# Antibody variants against a bacterial SCP2 domain

The target was a bacterial SCP2 sterol-binding domain-containing protein.

Target sequence: MNSARLNTIDEVIASMPQRFQPEASRKLQADFQWQISGPGGRNFCLRVNDGSLQVVDGLVPEPSVTFSTDDVTYLRLVNGDIKGMTAILTRKLTMRGSIYLASKMDVIFK

Starting antibody Fv, numbered sequentially along each chain: VH: QVQLQESGPGLVKPSQTLSLTCSFSGFSLSTHGVSIGWIRQPSGKGLEWLAHILSLDAKTYNPSLKSRLTISKDTSKNQVSLKITSVTAADTAVYFCAHYDLLDPEDVYWGQGTLVTVSS VL: DIQMTQSTSSLSASVGDRVTITCRASQSISKYLNWYQQKPGKAVKLLIYYASRKQSGVPSRFSGSGSGTDYTLTISSLQQEDFATYFCQQVLRLPFTFGQGTKLEIK

Predicted structure:
Amino acid sequence: MNSARLNTIDEVIASMPQRFQPEASRKLQADFQWQISGPGGRNFCLRVNDGSLQVVDGLVPEPSVTFSTDDVTYLRLVNGDIKGMTAILTRKLTMRGSIYLASKMDVIFK
Amino acid sequence: QVQLQESGPGLVKPSQTLSLTCSFSGFSLSTHGVSIGWIRQPSGKGLEWLAHILSLDAKTYNPSLKSRLTISKDTSKNQVSLKITSVTAADTAVYFCAHYDLLDPEDVYWGQGTLVTVSS
Amino acid sequence: DIQMTQSTSSLSASVGDRVTITCRASQSISKYLNWYQQKPGKAVKLLIYYASRKQSGVPSRFSGSGSGTDYTLTISSLQQEDFATYFCQQVLRLPFTFGQGTKLEIK
Repeated sequence: MNSARLNTIDEVIASMPQRFQPEASRKLQADFQWQISGPGGRNFCLRVNDGSLQVVDGLVPEPSVTFSTDDVTYLRLVNGDIKGMTAILTRKLTMRGSIYLASKMDVIFK
Repeated sequence: QVQLQESGPGLVKPSQTLSLTCSFSGFSLSTHGVSIGWIRQPSGKGLEWLAHILSLDAKTYNPSLKSRLTISKDTSKNQVSLKITSVTAADTAVYFCAHYDLLDPEDVYWGQGTLVTVSS
Repeated sequence: DIQMTQSTSSLSASVGDRVTITCRASQSISKYLNWYQQKPGKAVKLLIYYASRKQSGVPSRFSGSGSGTDYTLTISSLQQEDFATYFCQQVLRLPFTFGQGTKLEIK
């Protein structure tokens, strides 16, 4: 089991190739923008294109969906301490864009 | 094959609690991306969203009715329930449950609806 | 919440007519819009999803279009069985709000 806890955003980004599920992203072209505030936060985009992943530093011009949260909440999300949809409905995670794309995040990245 | 069927009391007296059940087949509430919502339609009027429950037990309610609504699930029975407290004649409507698969926008399924009348 | 408006509550037409029904969102919904048909005493039927994609089994005379805030449902040659109420719904995010409905009546 390779689900060691992640303690920084840089660790999360480095883990993205292992977490990415190419088969779950077939026929999908989407930019998943993350805006993470706080001392350990940063902006990055997960660019998914039909089975391939590119991690883009910073903000992209027209993301398909934007997620905003603080660094503490983000690490709790990726470590599984809280569920993404619960965080959205309780406003701990702000989402601009499609709930369908938000739901896809959980099958594309494990 | 996805199917949903609403059941309810038909007639409820004012001030009582209205209980509705959505029985479904062809999917499981434990599956990621699955949701069930409740919608109502007063006679000759539009559709009013009431509540949604998602597969991870996340819930959301119509804010104007939130204090009176409770949505819950029984995954083992493939059922979702809605309760509405302190009913009045304004709660008389056809009540629908609907399944939305949040991973596939074409997968939207509605029950046939059940009429509930609030009358003395 | 995203408000959906169908400004026309009823519309009269004859068999064979081309009919358009409009729906406006209070903010951009990026084509996350469904169209439904409802006949009295019958189940609600999904016709169009993602603004323009026809559901399986929906006749070719039905089409959807639009983007941003403005969306239309078109019936190219009206048939007797098409007299019903048509609803739009945004499905960009919860709550999935509805337009008021447009009742299509025989002239």

Nothing was measured in the lab: every structure was predicted, and each effect was judged from a computed score for the interface.

## 1. Heavy-chain L56->E

The first mutant carried L56->E in heavy-chain CDR-H2, where the leucine had rested against target K83. It ranked better than the starting design and became the baseline, the design on which further replacements were made.

The glutamate lay against target M85 and hydrogen-bonded to its backbone. Target G84, M85 and T86 begin a helix, and the first turn of a helix typically has unpaired backbone NH groups. A carboxylate can satisfy these and a leucine cannot, which probably accounted for the gain.

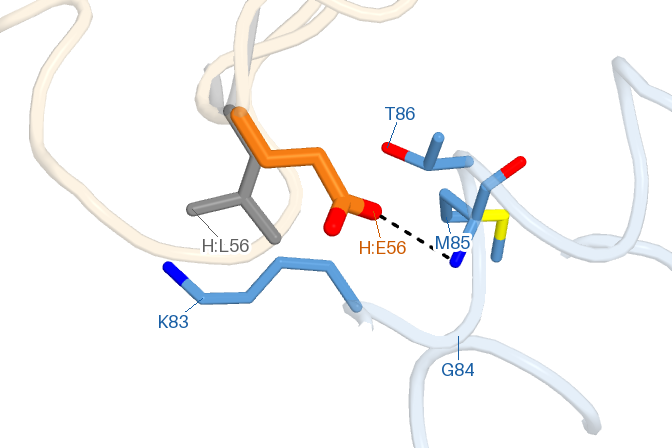
Heavy-chain L56->E is shown with the old side chain in gray, the new one in orange, and target K83, G84, M85 and T86 in blue. Each close-up shows one of several predicted models, with close polar atoms joined by dashes; only those that persist from model to model count as bonds in the text.

## 2. Heavy-chain E56->N

E56->N put a shorter, neutral amide in place of the heavy-chain glutamate that had touched target M85 and bonded to its backbone. The calculation disfavored it, so E56 stayed.

Asparagine still touched target M85, but the hydrogen bond was gone. Polarity alone was apparently insufficient, although this mutant could not separate the loss of reach from the loss of charge.

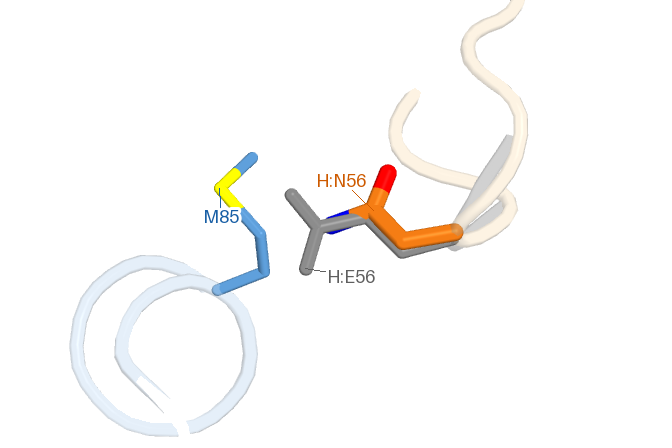
Heavy-chain E56->N appears beside target M85, with the old binder superimposed on the new pose.

## 3. Light-chain F96->Y

In light-chain CDR-L3, F96->Y added a hydroxyl to a ring that had sat against target I99. The result was a large predicted loss, and the phenylalanine was kept.

The antibody could no longer be placed reliably on the target, so there were no new contacts to read. One plausible explanation was that the hydroxyl found neither room nor a hydrogen-bond partner in the nonpolar space beside target I99.

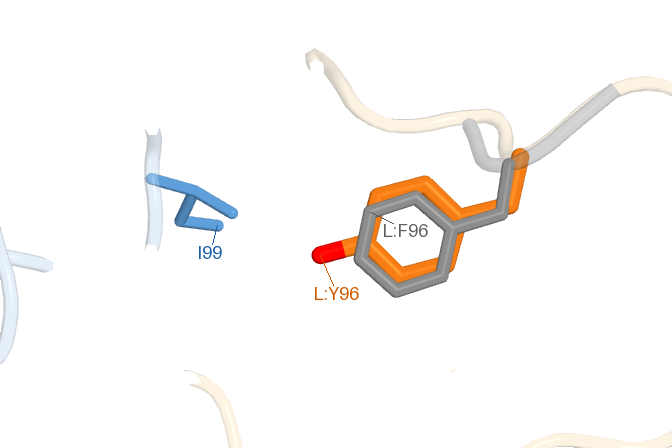
Light-chain F96->Y is overlaid on the baseline pose next to target I99.

## 4. Heavy-chain P105->M

The replacement P105->M altered a heavy-chain CDR-H3 residue that had leaned on target Y100. This mutant ranked about level with the baseline and was not carried forward.

Methionine met the same tyrosine. Since a rigid ring and a flexible chain served similarly, the position seemed to offer a nonpolar contact without strict demands on shape.

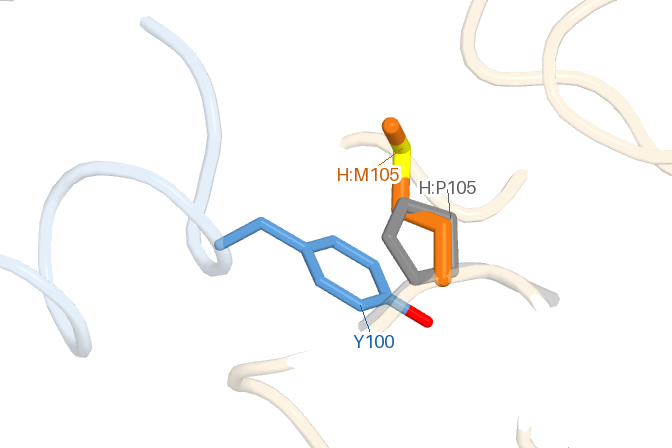
Heavy-chain P105->M is shown with target Y100.

## 5. Heavy-chain Y100->R and D101->A

Two neighbors in heavy-chain CDR-H3 changed together, Y100->R and D101->A. Each had only grazed the target's own Y100. The mutant was far inferior by the score, and both replacements were dropped.

No dependable model of the complex emerged, and the faint original contacts did not explain so large a loss. These residues may have supported the loop that presented heavy-chain L102 and L103, or the shift toward positive charge may have mattered. Neither replacement could be blamed individually.

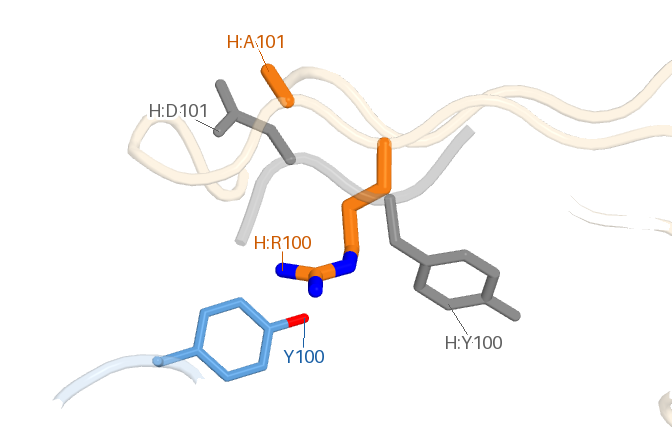
Heavy-chain Y100->R and D101->A are overlaid on the baseline pose near target Y100.

## 6. Heavy-chain L103->Q and light-chain F96->I

This mutant combined heavy-chain L103->Q with light-chain F96->I. The CDR-H3 leucine had covered S103, K104 and V107 on a target helix, while the phenylalanine had contacted target I99. The pair ranked far worse, leaving the baseline unchanged.

The predicted arrangement was too uncertain to interpret. Isoleucine is hydrophobic but lacks the reach and flat face of phenylalanine, and glutamine makes a nonpolar contact polar. From this mutant alone, either could have been responsible.

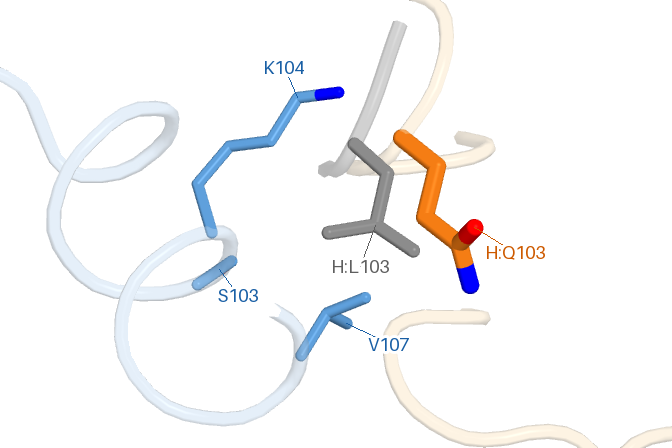
Heavy-chain L103->Q is overlaid on the baseline pose with target S103, K104 and V107.

## 7. Heavy-chain L102->F

L102->F enlarged a heavy-chain CDR-H3 side chain that had nestled against target I99 and Y100. The replacement was expected to reduce affinity, and leucine was retained.

Phenylalanine touched the same two residues, so the contacts gave no clear cause. A rigid, broad ring may simply have fitted that space less well than the smaller, branched leucine.

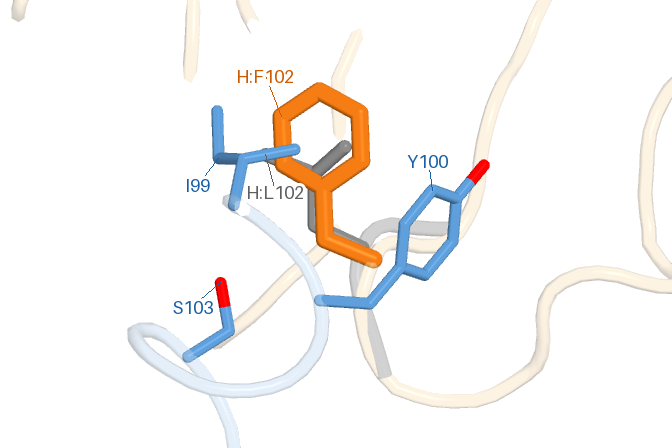
Heavy-chain L102->F is shown among target I99, Y100 and S103.

## 8. Heavy-chain L102->M and light-chain V91->I

Heavy-chain L102->M was paired with light-chain V91->I in CDR-L3. Both original residues had touched target Y100, and the leucine also met target I99. Together the replacements gave a predicted loss, and neither was kept.

Heavy-chain M102 now made a hydrogen bond through its backbone to target S103, and light-chain I91 did likewise to target Y100. Light-chain R93 also gained contact with target M95. However, the original packing at both replaced positions disappeared, suggesting that the new bonds did not repay the lost nonpolar fit.

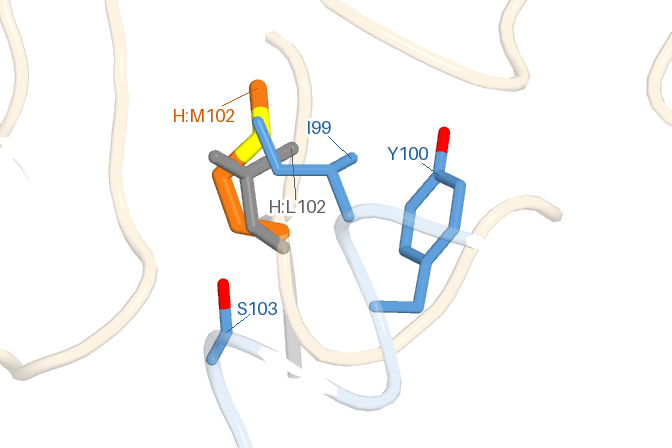
Heavy-chain L102->M appears with target I99, Y100 and S103.

## 9. Heavy-chain L103->Q

Here heavy-chain L103->Q was made alone, removing the leucine that had lain across target S103, K104 and V107. The calculation was essentially indifferent, and the baseline kept its leucine.

Glutamine exchanged that packing for hydrogen bonds to the backbone and side chain of target S103, while light-chain R93 reached target M95. The trade appeared roughly even. In hindsight, this pointed to light-chain F96->I, alone or in combination, as the likely source of the loss in mutant 6.

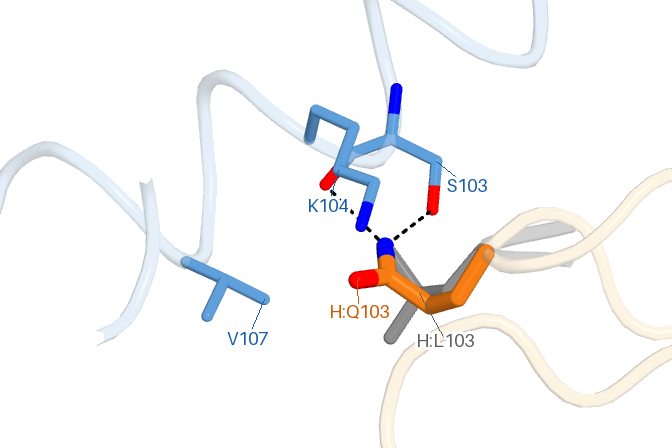
Heavy-chain L103->Q is shown beside target S103, K104 and V107.

## 10. Heavy-chain H32->W

In heavy-chain CDR-H1, H32->W replaced a histidine that had hydrogen-bonded to the backbone of target S103 and contacted target D106 and V107. It was strongly disfavored by the calculation and was discarded.

The prediction did not settle on a trustworthy complex. Histidine already lay close to the target helix, so the larger indole probably crowded it and may also have forfeited the hydrogen bond.

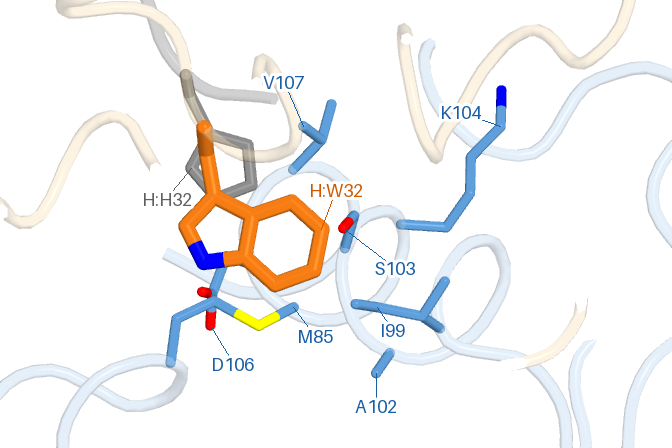
Heavy-chain H32->W is overlaid on the baseline pose among target residues including M85, S103, D106 and V107.

## 11. Heavy-chain H32->S and L102->F

The heavy-chain replacements H32->S and L102->F came together. The histidine had bonded to the target S103 backbone and touched D106 and V107, and the leucine had met target I99 and Y100. This mutant was inferior by the score, so the baseline stood.

Serine only brushed target D106 and V107, while phenylalanine kept the leucine's partners. Because L102->F had already produced a loss by itself, the outcome said little about the serine.

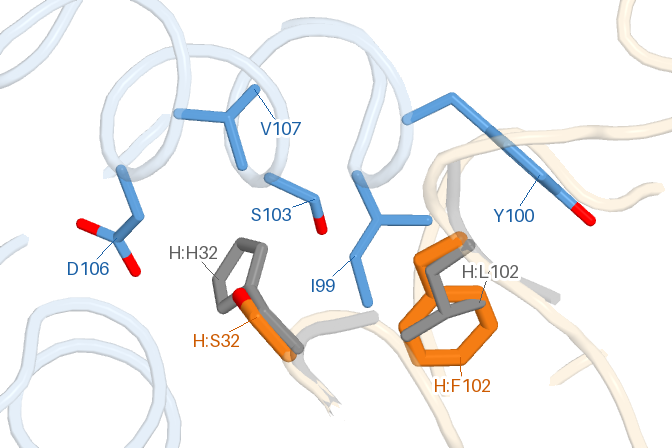
Heavy-chain H32->S and L102->F are shown with target I99, Y100, S103, D106 and V107.

## 12. Heavy-chain L103->A

L103->A cut the heavy-chain leucine that had spanned target S103, K104 and V107 back to a methyl group. This was expected to reduce affinity sharply and was not adopted.

Alanine lost those contacts and made only a glancing one with target Y100. Taken with the glutamine result, this suggested that the position needed enough length to engage the helix, whether through packing or hydrogen bonds.

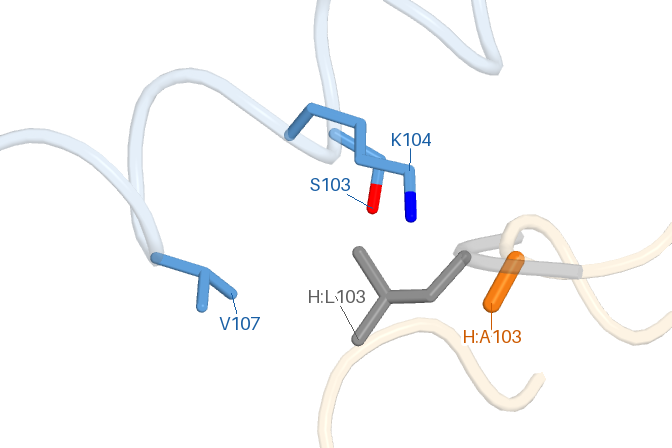
Heavy-chain L103->A appears with target S103, K104 and V107.

## 13. Heavy-chain E56->M

E56->M exchanged the heavy-chain glutamate, which had contacted target M85 and bonded to its backbone, for a nonpolar chain of similar length. The mutant ranked worse, and glutamate remained.

Methionine lay against target K83 and M85 without the hydrogen bond. Leucine, asparagine and methionine had now all lacked that bond and trailed glutamate, supporting the idea that the helix end preferred a carboxylate able to reach it.

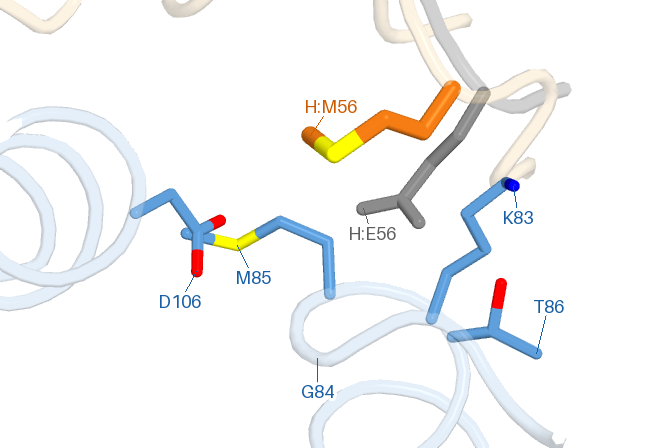
Heavy-chain E56->M is shown with target K83, G84, M85, T86 and D106.

## 14. Heavy-chain S55->W

In heavy-chain CDR-H2, S55->W replaced a serine that had made no consistent contact with the target. The calculation favored it, and W55 joined E56 in the baseline.

The tryptophan reached both target M85 and S103, bridging two helical segments. It probably filled space that serine had left empty. The contrast with heavy-chain H32->W suggested that an indole's value depended on the room available for it.

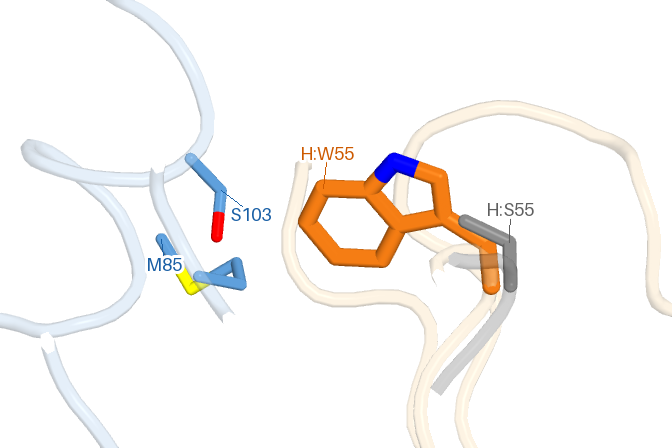
Heavy-chain S55->W is shown with target M85 and S103.

## 15. Heavy-chain L103->H and light-chain Y32->G

Heavy-chain L103->H was combined with light-chain Y32->G in CDR-L1. The leucine had covered target S103, K104 and V107, and the tyrosine had hydrogen-bonded to target S98 while lying against S98 and Y100. A large predicted loss followed, and both original residues stayed.

Histidine merely skimmed the target helix, and glycine made no lasting contact. Heavy-chain H32 also lost its bond to the target S103 backbone. New contacts, from the heavy-chain L102 backbone to target S103 and from light-chain R93 to target M95, did not compensate. Loosening two parts of the interface likely caused the loss, though their shares were unknown.

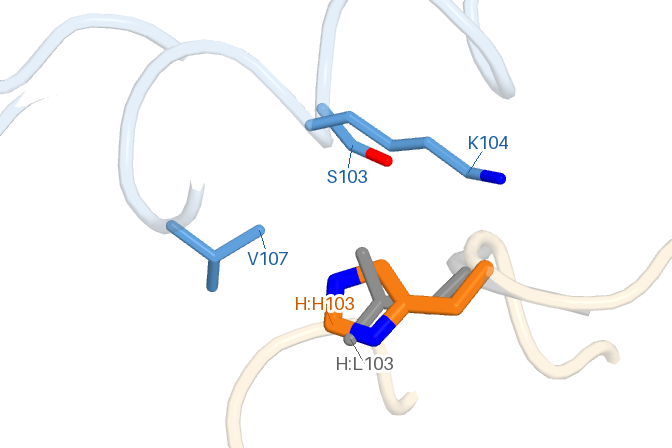
Heavy-chain L103->H appears beside target S103, K104 and V107.

## 16. Heavy-chain E56->H and light-chain L92->Y

This mutant carried heavy-chain E56->H and light-chain L92->Y. In the baseline, the glutamate had touched target K83 and M85 and bonded to the M85 and T86 backbone, despite lying near the like-charged target D106. The CDR-L3 leucine had contacted target G97 and S98 and shared a backbone-to-backbone hydrogen bond with target I99. The pair ranked worse and was set aside.

Tyrosine preserved the leucine's interactions and added a bond to the target G97 backbone, whereas histidine retained only the contact with target K83. Losing the bonds at the helix end was the likelier cause, consistent with the other position 56 mutants, but the tyrosine's own effect was not isolated.

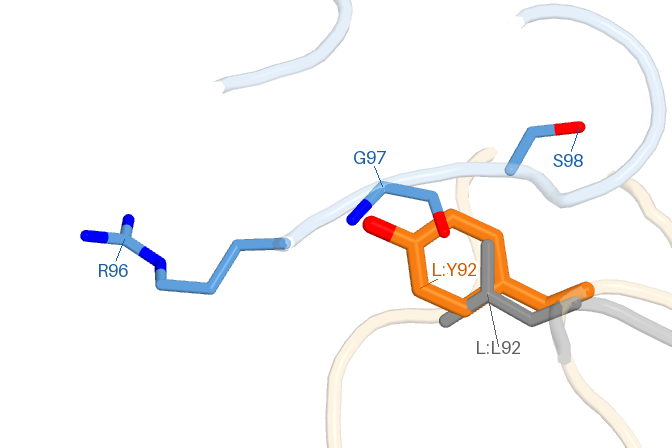
Light-chain L92->Y is shown with target R96, G97 and S98.

## 17. Heavy-chain H32->S and L54->V

Two heavy-chain side chains were shortened, H32->S and L54->V. The histidine had bonded to the target S103 backbone and touched D106 and V107, while the CDR-H2 leucine had rested on target M85 and L89. The mutant was superior by the score, and both replacements entered the baseline.

Serine hydrogen-bonded to target D106, and valine kept the leucine's partners. Heavy-chain W55 now lay against target D106 and bonded to it, and heavy-chain E56 gained a bond to target T86, although heavy-chain T60 lost contact with target L89. The smaller residues may have let their neighbors settle closer to the target. Neither was tested alone, so the credit belonged to the pair.

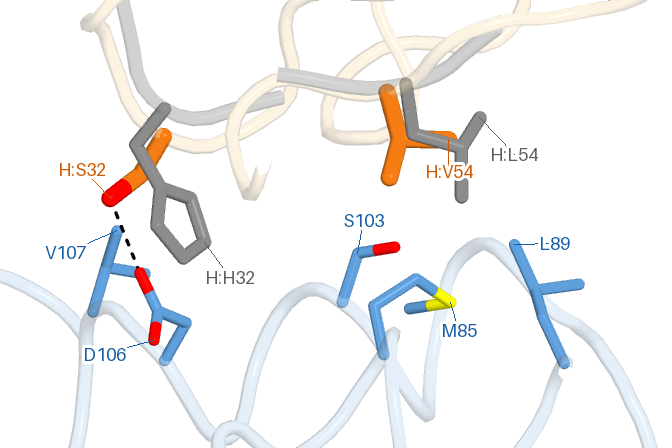
Heavy-chain H32->S and L54->V are shown with target M85, L89, S103, D106 and V107.

## The resulting design and the target's preferences

Mutant 17 was the best design overall and ranked far better than the start, with a confidently predicted interface. It carried heavy-chain H32->S, L54->V, S55->W and L56->E, with the light chain unchanged.

Final sequence: VH: QVQLQESGPGLVKPSQTLSLTCSFSGFSLSTSGVSIGWIRQPSGKGLEWLAHIVWEDAKTYNPSLKSRLTISKDTSKNQVSLKITSVTAADTAVYFCAHYDLLDPEDVYWGQGTLVTVSS VL: DIQMTQSTSSLSASVGDRVTITCRASQSISKYLNWYQQKPGKAVKLLIYYASRKQSGVPSRFSGSGSGTDYTLTISSLQQEDFATYFCQQVLRLPFTFGQGTKLEIK

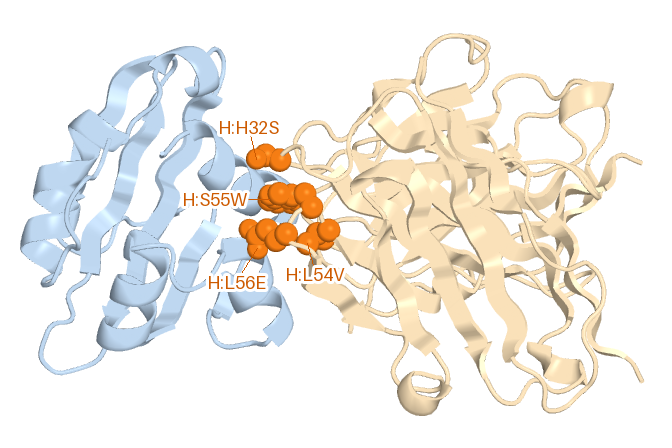
The whole final complex is shown with the target in pale blue, the binder in pale orange, and side chains that differ from the start as orange spheres.

The predictions favored a close, largely nonpolar fit around target I99 and Y100, supplied by heavy-chain L102 and P105 and light-chain Y32, V91, L94 and F96, with a backbone hydrogen bond from light-chain L92. Leucine was preferred at heavy-chain 102 and phenylalanine at light-chain 96, whereas heavy-chain 105 also accepted methionine. Along the target helix bearing S103, K104 and V107, heavy-chain 103 did best with the reach of leucine or glutamine.

At the helix beginning with target G84, the calculations favored glutamate at heavy-chain 56 to accept backbone hydrogen bonds, and tryptophan at heavy-chain 55 to span target M85 and S103. With those present, they preferred a small hydrogen-bonding serine at heavy-chain 32, facing target D106, together with a compact valine at heavy-chain 54.

They argued against leucine, asparagine or methionine at heavy-chain 56, alanine at heavy-chain 103, and extra bulk at heavy-chain 32, heavy-chain 102 or light-chain 96. The paired mutants also gave reason for caution about removing the light-chain Y32 ring or altering heavy-chain Y100 and D101, even though those last two hardly met the target.